The starting design is an 85-residue minibinder that has no well-defined position on its target, a two-component system response regulator from Actinomycetes (possibly a single domain of it). All structures and effects on binding here are a model's predictions, presumably reasonable but not measured.

Target sequence: MDDSRHEVRRAGRTVELSPTEYRLLNYLLSHQGHVLSRAQILEAVWQYDFGGDTVVVERFISNLRRKIDQGHAPLLHTVRGVGYTLREQAHK

Starting binder sequence: SEEEEELSDEEMEEVVKEVAEKMKSKEEKKKFLRFLLQVAEDPNGGVETILEFLSKKTGKPISTNISEKKKKRLIEIIKELEKEQ

Predicted complex (target, then binder):
């Protein structure tokens, strides 16, 4: 990666992501359809456990959701008490 | 009323050091400080997220309402501390 920002496309528009947001999205995509715990995300994206405090994960999930799901069918879903998943809405 | 405190430059440094010193080694301190710098990459809420994290880790009420000058200063403080490890 040769810059501090990455571009992805959602429904015909370009969405600019920070390097950390991009890593988060890539991790979610790699496990598309699977529910990932906050601890799994923290370890995979930041390689660090902050004493069980997940405010960073929640913040970046919120930022990512705002950037990719705003005005569209949601892709990023919260599974309360478990974690997060990235999945496409059913097209049928 | 109980309001979250706005920190001086010295208080910002002390709060970062307080959490960093809870780490078990110099290597872990460096990883923590580098983590904060990664969070600060996001100009839209990155520093505010750092402040929330520090507030939770220290148990101190820390306001996330922070001027742009203080944001830059905090990032400089974290960078200097990371280099010292």
């Amino acid at each position: 990666m040769d810059d501090s920002r990455h571009e992805v496309r959602r429904a015909g528009r370009t969405v600019e992501l920070s390097p950390t947001e991009y890593r988060l999205l890539n991790y979610l995509l790699s496990h598309q359809g699977h529910v990932l715990s906050r601890a799994q995300i923290l370890e995979a994206v930041w390689q660090y456990d902050f004493g069980g405090d997940t405010v960073v994960v929640e913040r970046f999930i919120s930022n990512l959701r705002r950037k990719i799901d705003q005005g569209h069918a949601p892709l990023l879903h919260t599974v309360r008490g478990v974690g997060y998943t990235l999945r496409e809405q059913a097209h049928k | 009323s109980e309001e979250e405190e706005e920190l001086s430059d010295e208080e910002m440094e002390e709060v970062v050091k307080e959490v960093a010193e809870k780490m078990k080694s110099k290597e872990e301190k460096k990883k923590f400080l580098r983590f904060l710098l990664q969070v600060a990459e996001d100009p839209n809420g990155g520093v505010e997220t750092i402040l929330e994290f520090l507030s939770k880790k220290t148990g101190k009420p820390i306001s996330t309402n922070i001027s742009e000058k203080k944001k830059k200063r905090l990032i400089e403080i974290i960078k200097e501390l990371e280099k010292e490890q």

The first candidate carries p.Lys56His in binder helix 3, and the modelled interaction gets stronger. The binder now takes up a defined position, with His56 against target Val55. A compact ring may suit that small hydrophobic side chain better than a long, charged lysine does. This becomes the working design.

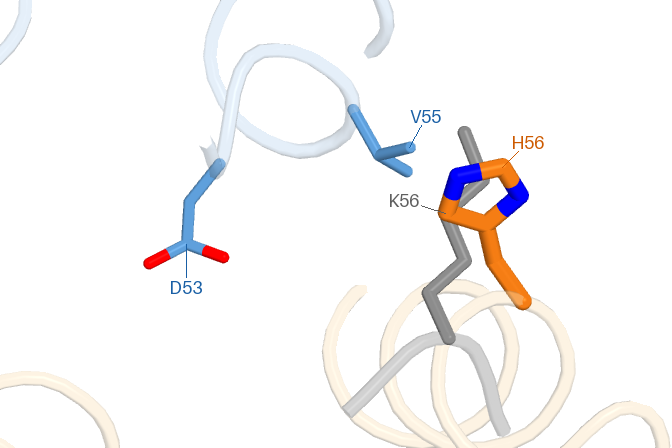
Binder p.Lys56His near target Asp53 and Val55, with the old side chain in gray, the new one in orange and target residues in blue. Only one of the repeated predictions is pictured each time, with dashes for its possible hydrogen bonds; some don't hold up in repeat predictions, and the text doesn't count them.

Combining p.Thr49Ile in helix 3 with p.Lys69Arg in helix 4 is predicted to be beneficial, and both are kept. Like the threonine, Ile49 lies against target Val56, Arg59 and Phe60, but it offers this patch more nonpolar surface. Binder position 69 makes no lasting contact, so Ile49 is the likelier cause, though it is not tested alone. Binder Gln38 loses a hydrogen bond to target Gln47 along the way.

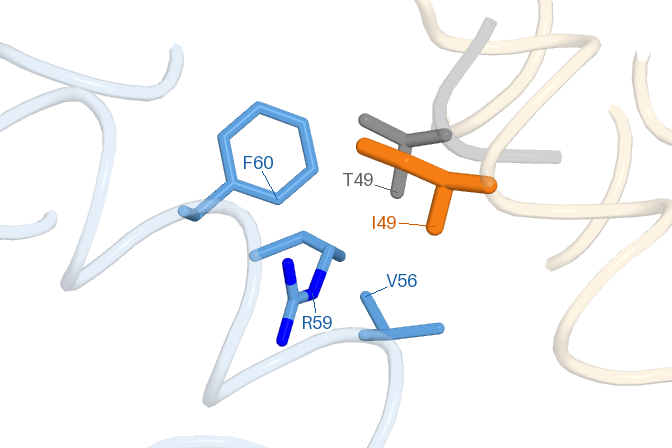
Binder p.Thr49Ile with target Val56, Arg59 and Phe60.

With p.Lys31Gln and p.Phe35Leu, both in helix 2, the candidate is predicted to bind far worse. In the working design, Lys31 hydrogen-bonds to the backbone of target Gln47 and rests on Phe50, while binder Phe35 meets target Leu42, Trp46, Tyr48 and Val56. The mutant cannot be placed reliably. Leucine may underfill that hydrophobic site, but either mutation could contribute.

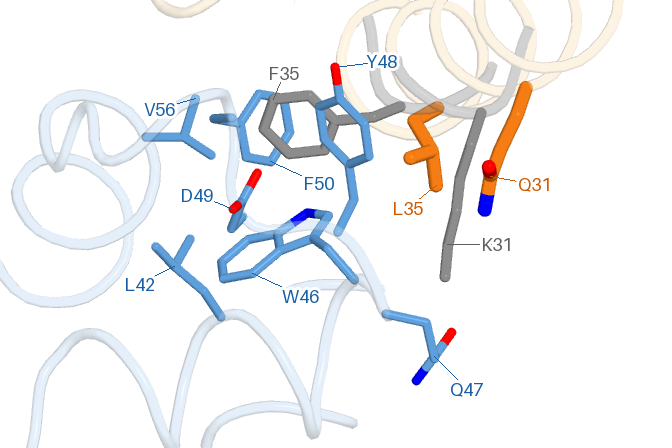
Binder p.Lys31Gln and p.Phe35Leu among target Leu42, Trp46, Gln47, Tyr48, Phe50 and Val56.

On its own, p.Lys31Ile is predicted to be neutral and is not adopted. Isoleucine keeps the contact with target Phe50 and gives up the bond to the Gln47 backbone, suggesting that this bond matters little here.

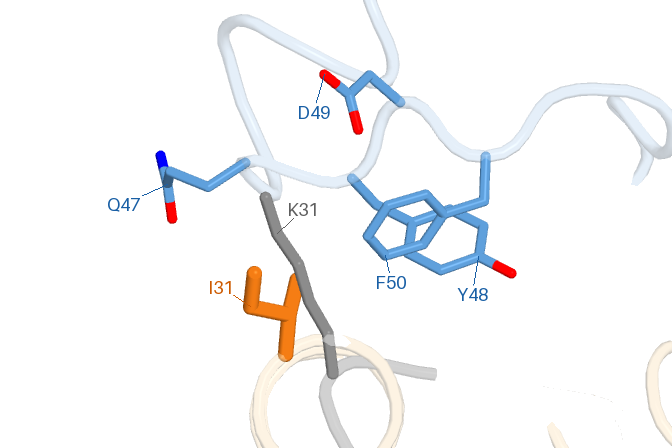
Binder p.Lys31Ile beside target Gln47, Tyr48, Asp49 and Phe50.

The predicted effect of p.Met23Trp with p.Ile49Tyr is strongly negative, and no defined binding mode remains. Binder Met23, in a loop, only grazes target Tyr48, whereas Ile49 is seated on target Val56, Arg59 and Phe60. Tyrosine may be too bulky for that seat, although the tryptophan cannot be cleared of blame.

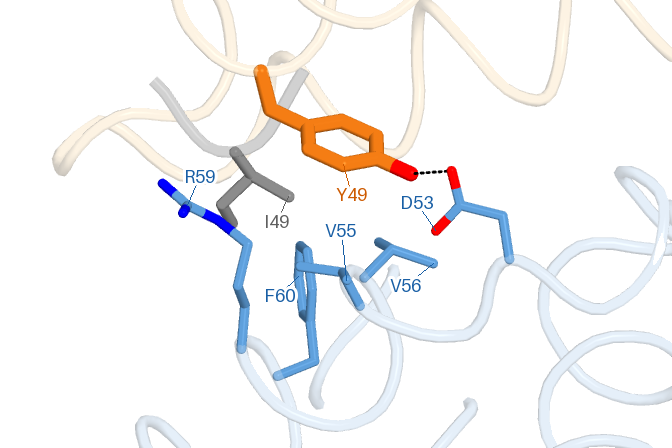
Binder p.Ile49Tyr with target Val56, Arg59 and Phe60.

Pairing p.Phe35Trp with the loop mutation p.Asp42Val is expected to reduce affinity sharply. The model no longer settles on a placement. Valine cannot replace the hydrogen bonds from binder Asp42 to target Ser18 and Thr20, and tryptophan may crowd the site that binder Phe35 occupies. Any relief from removing a negative charge near target Glu21 is apparently outweighed.

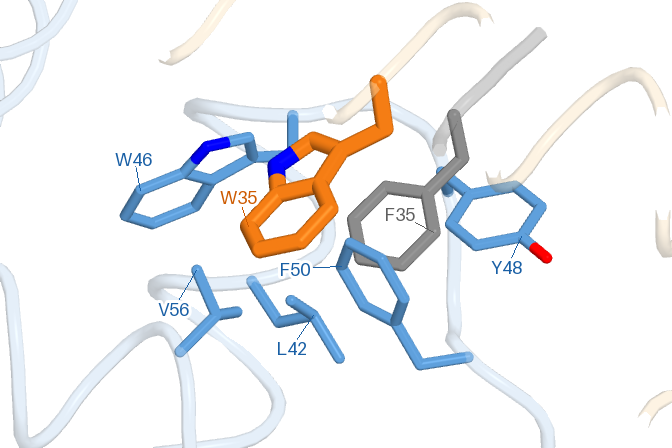
Binder p.Phe35Trp among target Leu42, Trp46, Tyr48, Phe50 and Val56.

In helix 3, p.Phe53Leu is expected to enhance affinity and joins the working design. The phenylalanine lies against the target's Asp53, whereas leucine lightly brushes target Val55 and Val56. The gain may come from withdrawing a large nonpolar ring from a carboxylate that prefers water or polar partners.

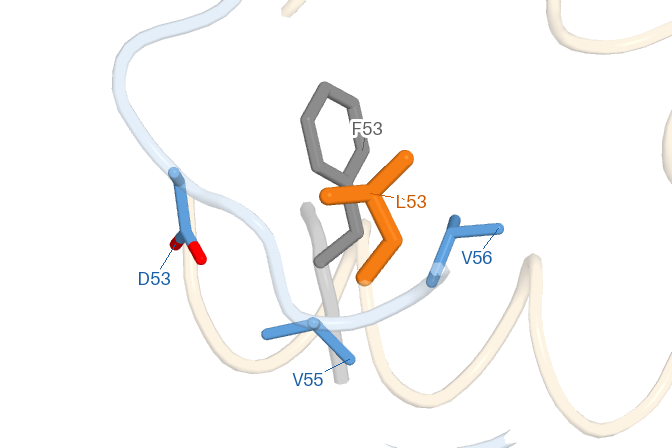
Binder p.Phe53Leu near target Asp53, Val55 and Val56.

The same substitution in helix 2, p.Phe32Leu, makes the modelled interaction much weaker. Leucine still touches target Tyr48 and also reaches Phe50, but the surrounding contacts rearrange. Target Phe50 trades binder Glu28 and Lys31 for binder Phe35 and Leu53, and Lys31 loses the salt bridge it has by now formed with target Asp49. The ring of binder Phe32 may help hold this target loop in a favorable arrangement.

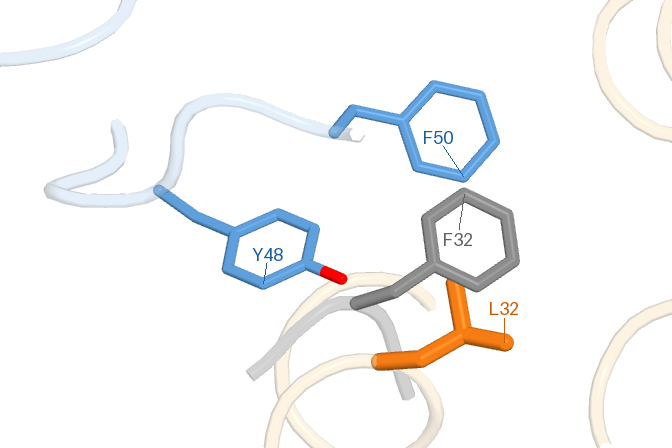
Binder p.Phe32Leu with target Tyr48 and Phe50.

A candidate with p.Lys29Arg in helix 2 is predicted to bind about as well as the working design, which stays as it is. Both residues are positive, and neither engages the target consistently.

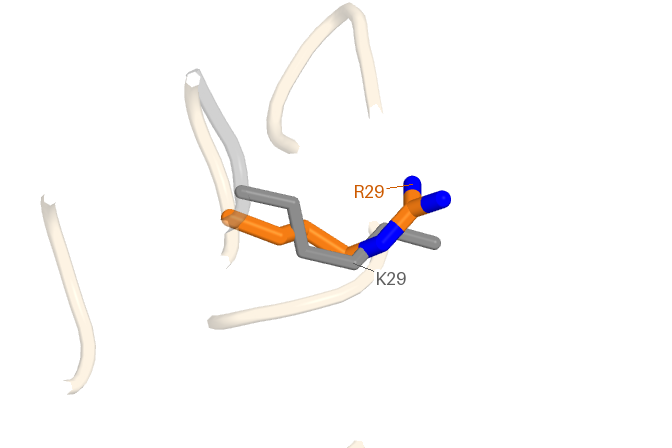
Binder p.Lys29Arg, with no target residue close enough to draw.

Together, p.Lys31Ile and p.Ile49Tyr are predicted to be highly deleterious, leaving the binder without a reliable position. Both candidates containing Tyr49 behave this way, and Ile31 alone is neutral in the earlier setting, which points to a poor fit for tyrosine. However, replacing binder Lys31 now also removes a salt bridge to target Asp49.

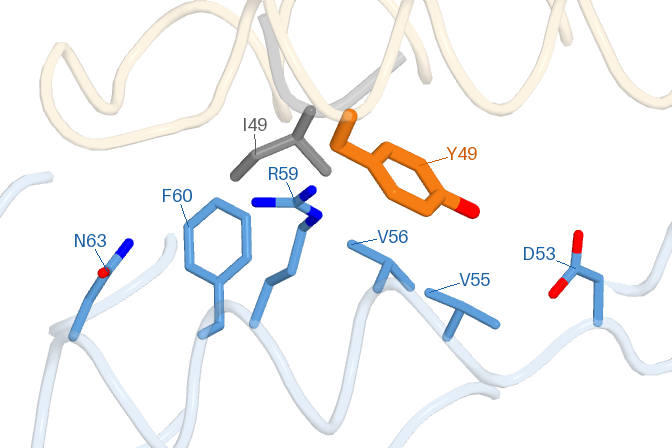
Binder p.Ile49Tyr near target Val56, Arg59, Phe60 and Asn63.

Introducing p.Lys83Ala in helix 4 leaves the modelled interaction essentially unchanged, and it is not retained. Neither side chain has a steady partner on the target.

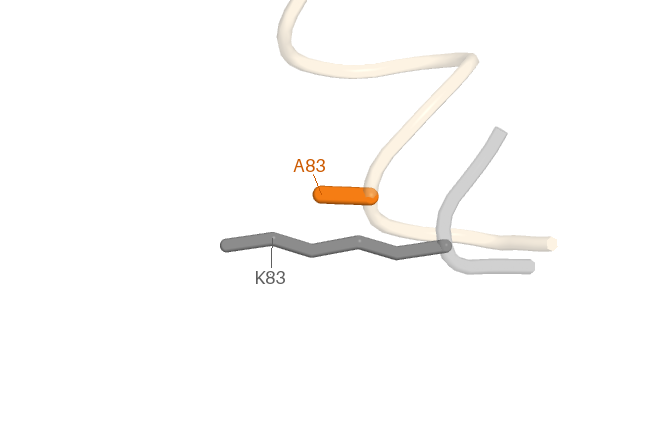
Binder p.Lys83Ala, with no target residue in drawing range.

For p.Asp42Met, the predicted effect is strongly negative. Aspartate hydrogen-bonds to target Ser18 and to both the side chain and backbone of Thr20, and it touches Phe60. With methionine, the binder has no dependable placement. This single mutation suggests that the loop relies on a short hydrogen-bond acceptor, for which hydrophobic bulk is no substitute.

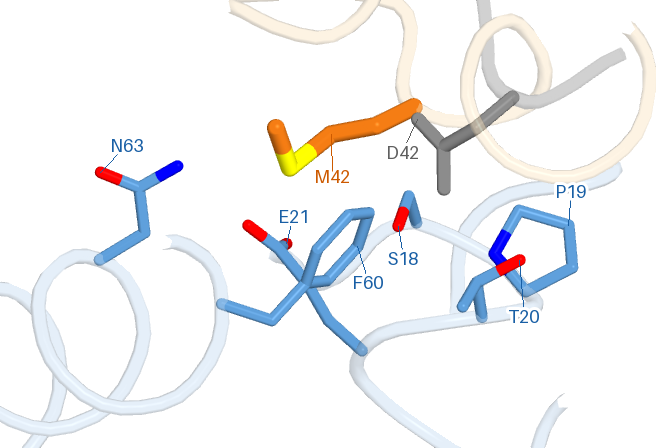
Binder p.Asp42Met near target Ser18, Pro19, Thr20, Glu21 and Phe60.

The candidate bearing p.Glu52Ala in helix 3 and p.Lys72Arg in helix 4 is predicted to bind worse. Glu52 lies along target Arg59 and forms a salt bridge with it, while alanine only skims target Val55 and Arg59. Binder position 72 has no stable contact either way, so the lost charge pair is the probable explanation.

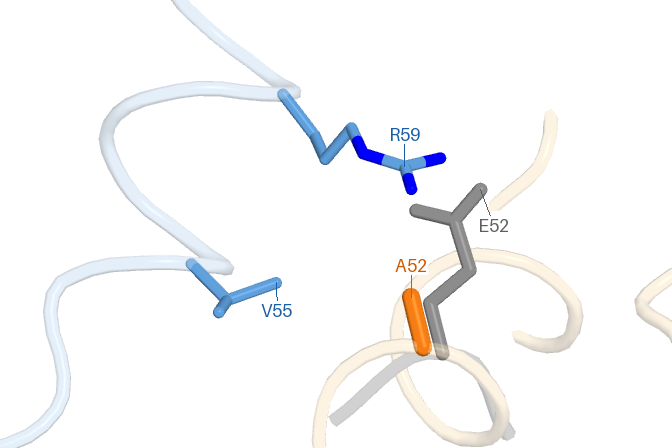
Binder p.Glu52Ala with target Val55 and Arg59.

With p.Glu18Ile in helix 1 and p.Leu36Met in helix 2, the modelled interaction gets stronger, and both pass into the working design. Neither position contacts the target steadily, before or after. Elsewhere, binder Pro43 gains contact with target Pro19, and binder Leu53 settles onto target Val55. A shift in the binder's own packing is possible, but the contacts do not reveal the cause or which mutation matters.

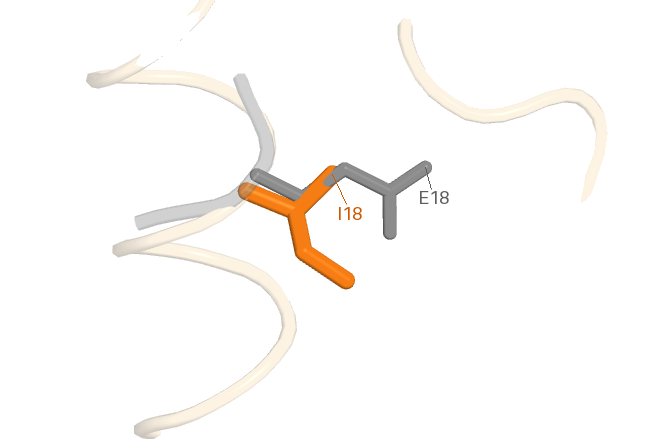
Binder p.Glu18Ile, with no target residue near enough to show.

Adding two hydroxyls through p.Phe32Tyr and p.Phe35Tyr is expected to reduce affinity. Both rings keep their partners, and target Asp53 even gains a hydrogen bond from Tyr35 and a salt bridge with binder Lys57. Meanwhile, binder Leu53 moves from target Val55 to target Asp53. That exchange, or the cost of burying polar groups, may outweigh the new bonds.

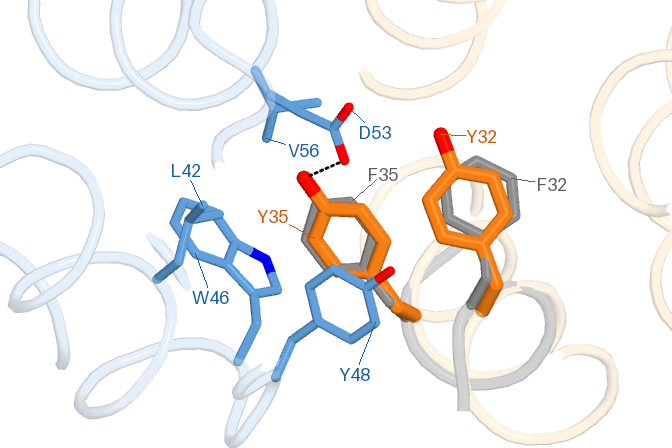
Binder p.Phe32Tyr and p.Phe35Tyr among target Leu42, Trp46, Tyr48, Asp53 and Val56.

When p.Phe35Tyr comes with p.Ile49Lys, the result is predicted to be severely deleterious, and the binding mode becomes uncertain. The drop exceeds that of the other Tyr35 candidate, plausibly because lysine puts a positive charge on target Val56 and Phe60, beside the similarly charged Arg59. Its effect is not isolated, however.

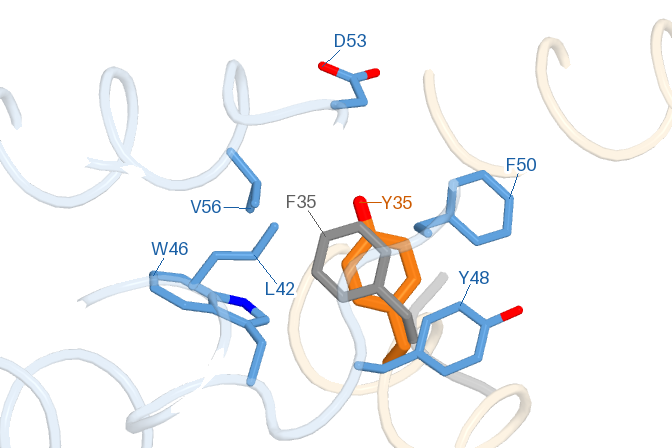
Binder p.Phe35Tyr with target Leu42, Trp46, Tyr48, Phe50, Asp53 and Val56.

The single mutation p.Glu52Tyr gives a candidate predicted to bind much worse. Tyrosine rests on target Val55 and Arg59 but cannot form the salt bridge. Binder His56 also leaves Val55 and hydrogen-bonds to target Asp53, so the ring seems to cost both a charge pair and a neighbor's packing.

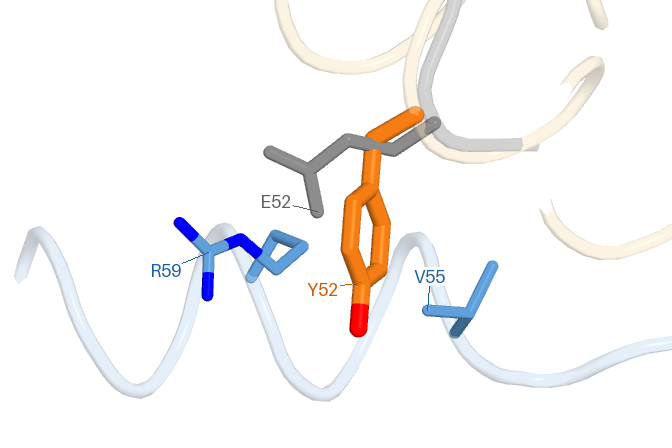
Binder p.Glu52Tyr beside target Val55 and Arg59.

Combining p.Glu28Leu in helix 2 with p.Glu52Pro has a large negative predicted effect. Position 28 loses its contact with target Phe50, and position 52 its pairing with target Arg59. The disruption spreads: binder Lys31, Gln38 and Ile49 lose interactions with target Asp49, Trp46 and Phe60, respectively, while binder Met23 and Asn44 pick up new ones. Proline may distort helix 3 and shift the binder, though the leucine could also contribute.

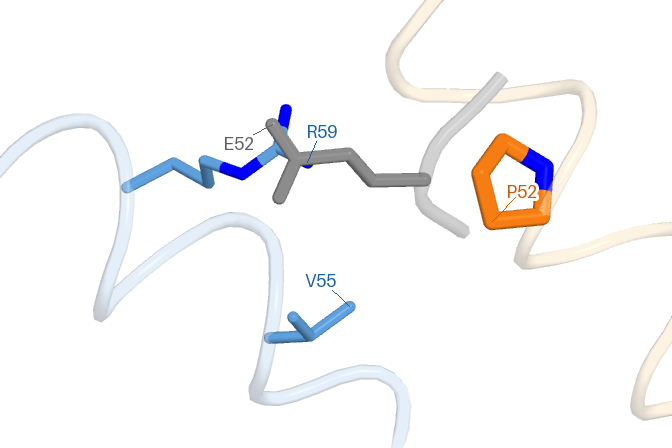
Binder p.Glu52Pro with target Val55 and Arg59.

The best design overall is the working design carrying p.Glu18Ile, p.Leu36Met, p.Thr49Ile, p.Phe53Leu, p.Lys56His and p.Lys69Arg. It is predicted to bind far better than the start, through a confidently modelled interface.

Final binder sequence: SEEEEELSDEEMEEVVKIVAEKMKSKEEKKKFLRFMLQVAEDPNGGVEIILELLSHKTGKPISTNISERKKKRLIEIIKELEKEQ

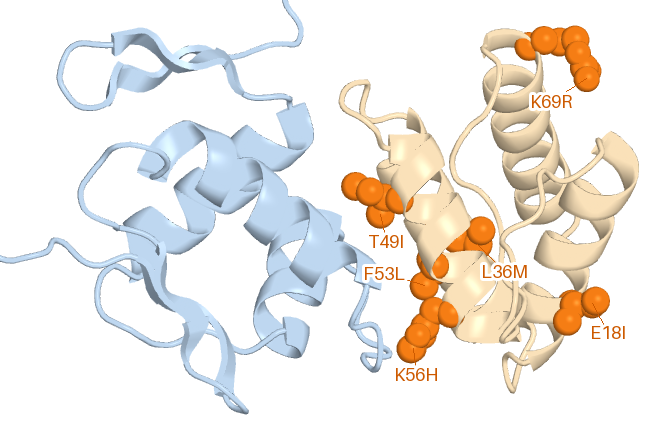
The whole final complex, with the target in pale blue, the binder in pale orange and side chains that differ from the start as orange spheres.

The predictions favor a hydrophobic center on the binder. In helix 2, Phe35 covers target Leu42, Trp46, Tyr48 and Val56, flanked by binder Phe32 and Val39. Phenylalanine is preferred at both 32 and 35, although 35 is only varied alongside other mutations. Helix 3 does best with moderately sized side chains: Ile49 on target Val56, Arg59 and Phe60, and binder Leu53 and His56 on target Val55.

Around that center, the predictions favor two acidic binder anchors, Asp42 for target Ser18 and Thr20, and Glu52 for target Arg59. Binder Lys31 pairs with target Asp49 and joins binder Glu28 on target Phe50, though an earlier design tolerates isoleucine at 31. Binder Gln38 and Asn44 add untested hydrogen bonds to the target's Trp46 backbone and Glu21. The changes to avoid are replacing either acidic anchor with a nonpolar or aromatic residue, shrinking binder Phe32, and probably placing tyrosine or lysine at binder position 49 or proline within helix 3.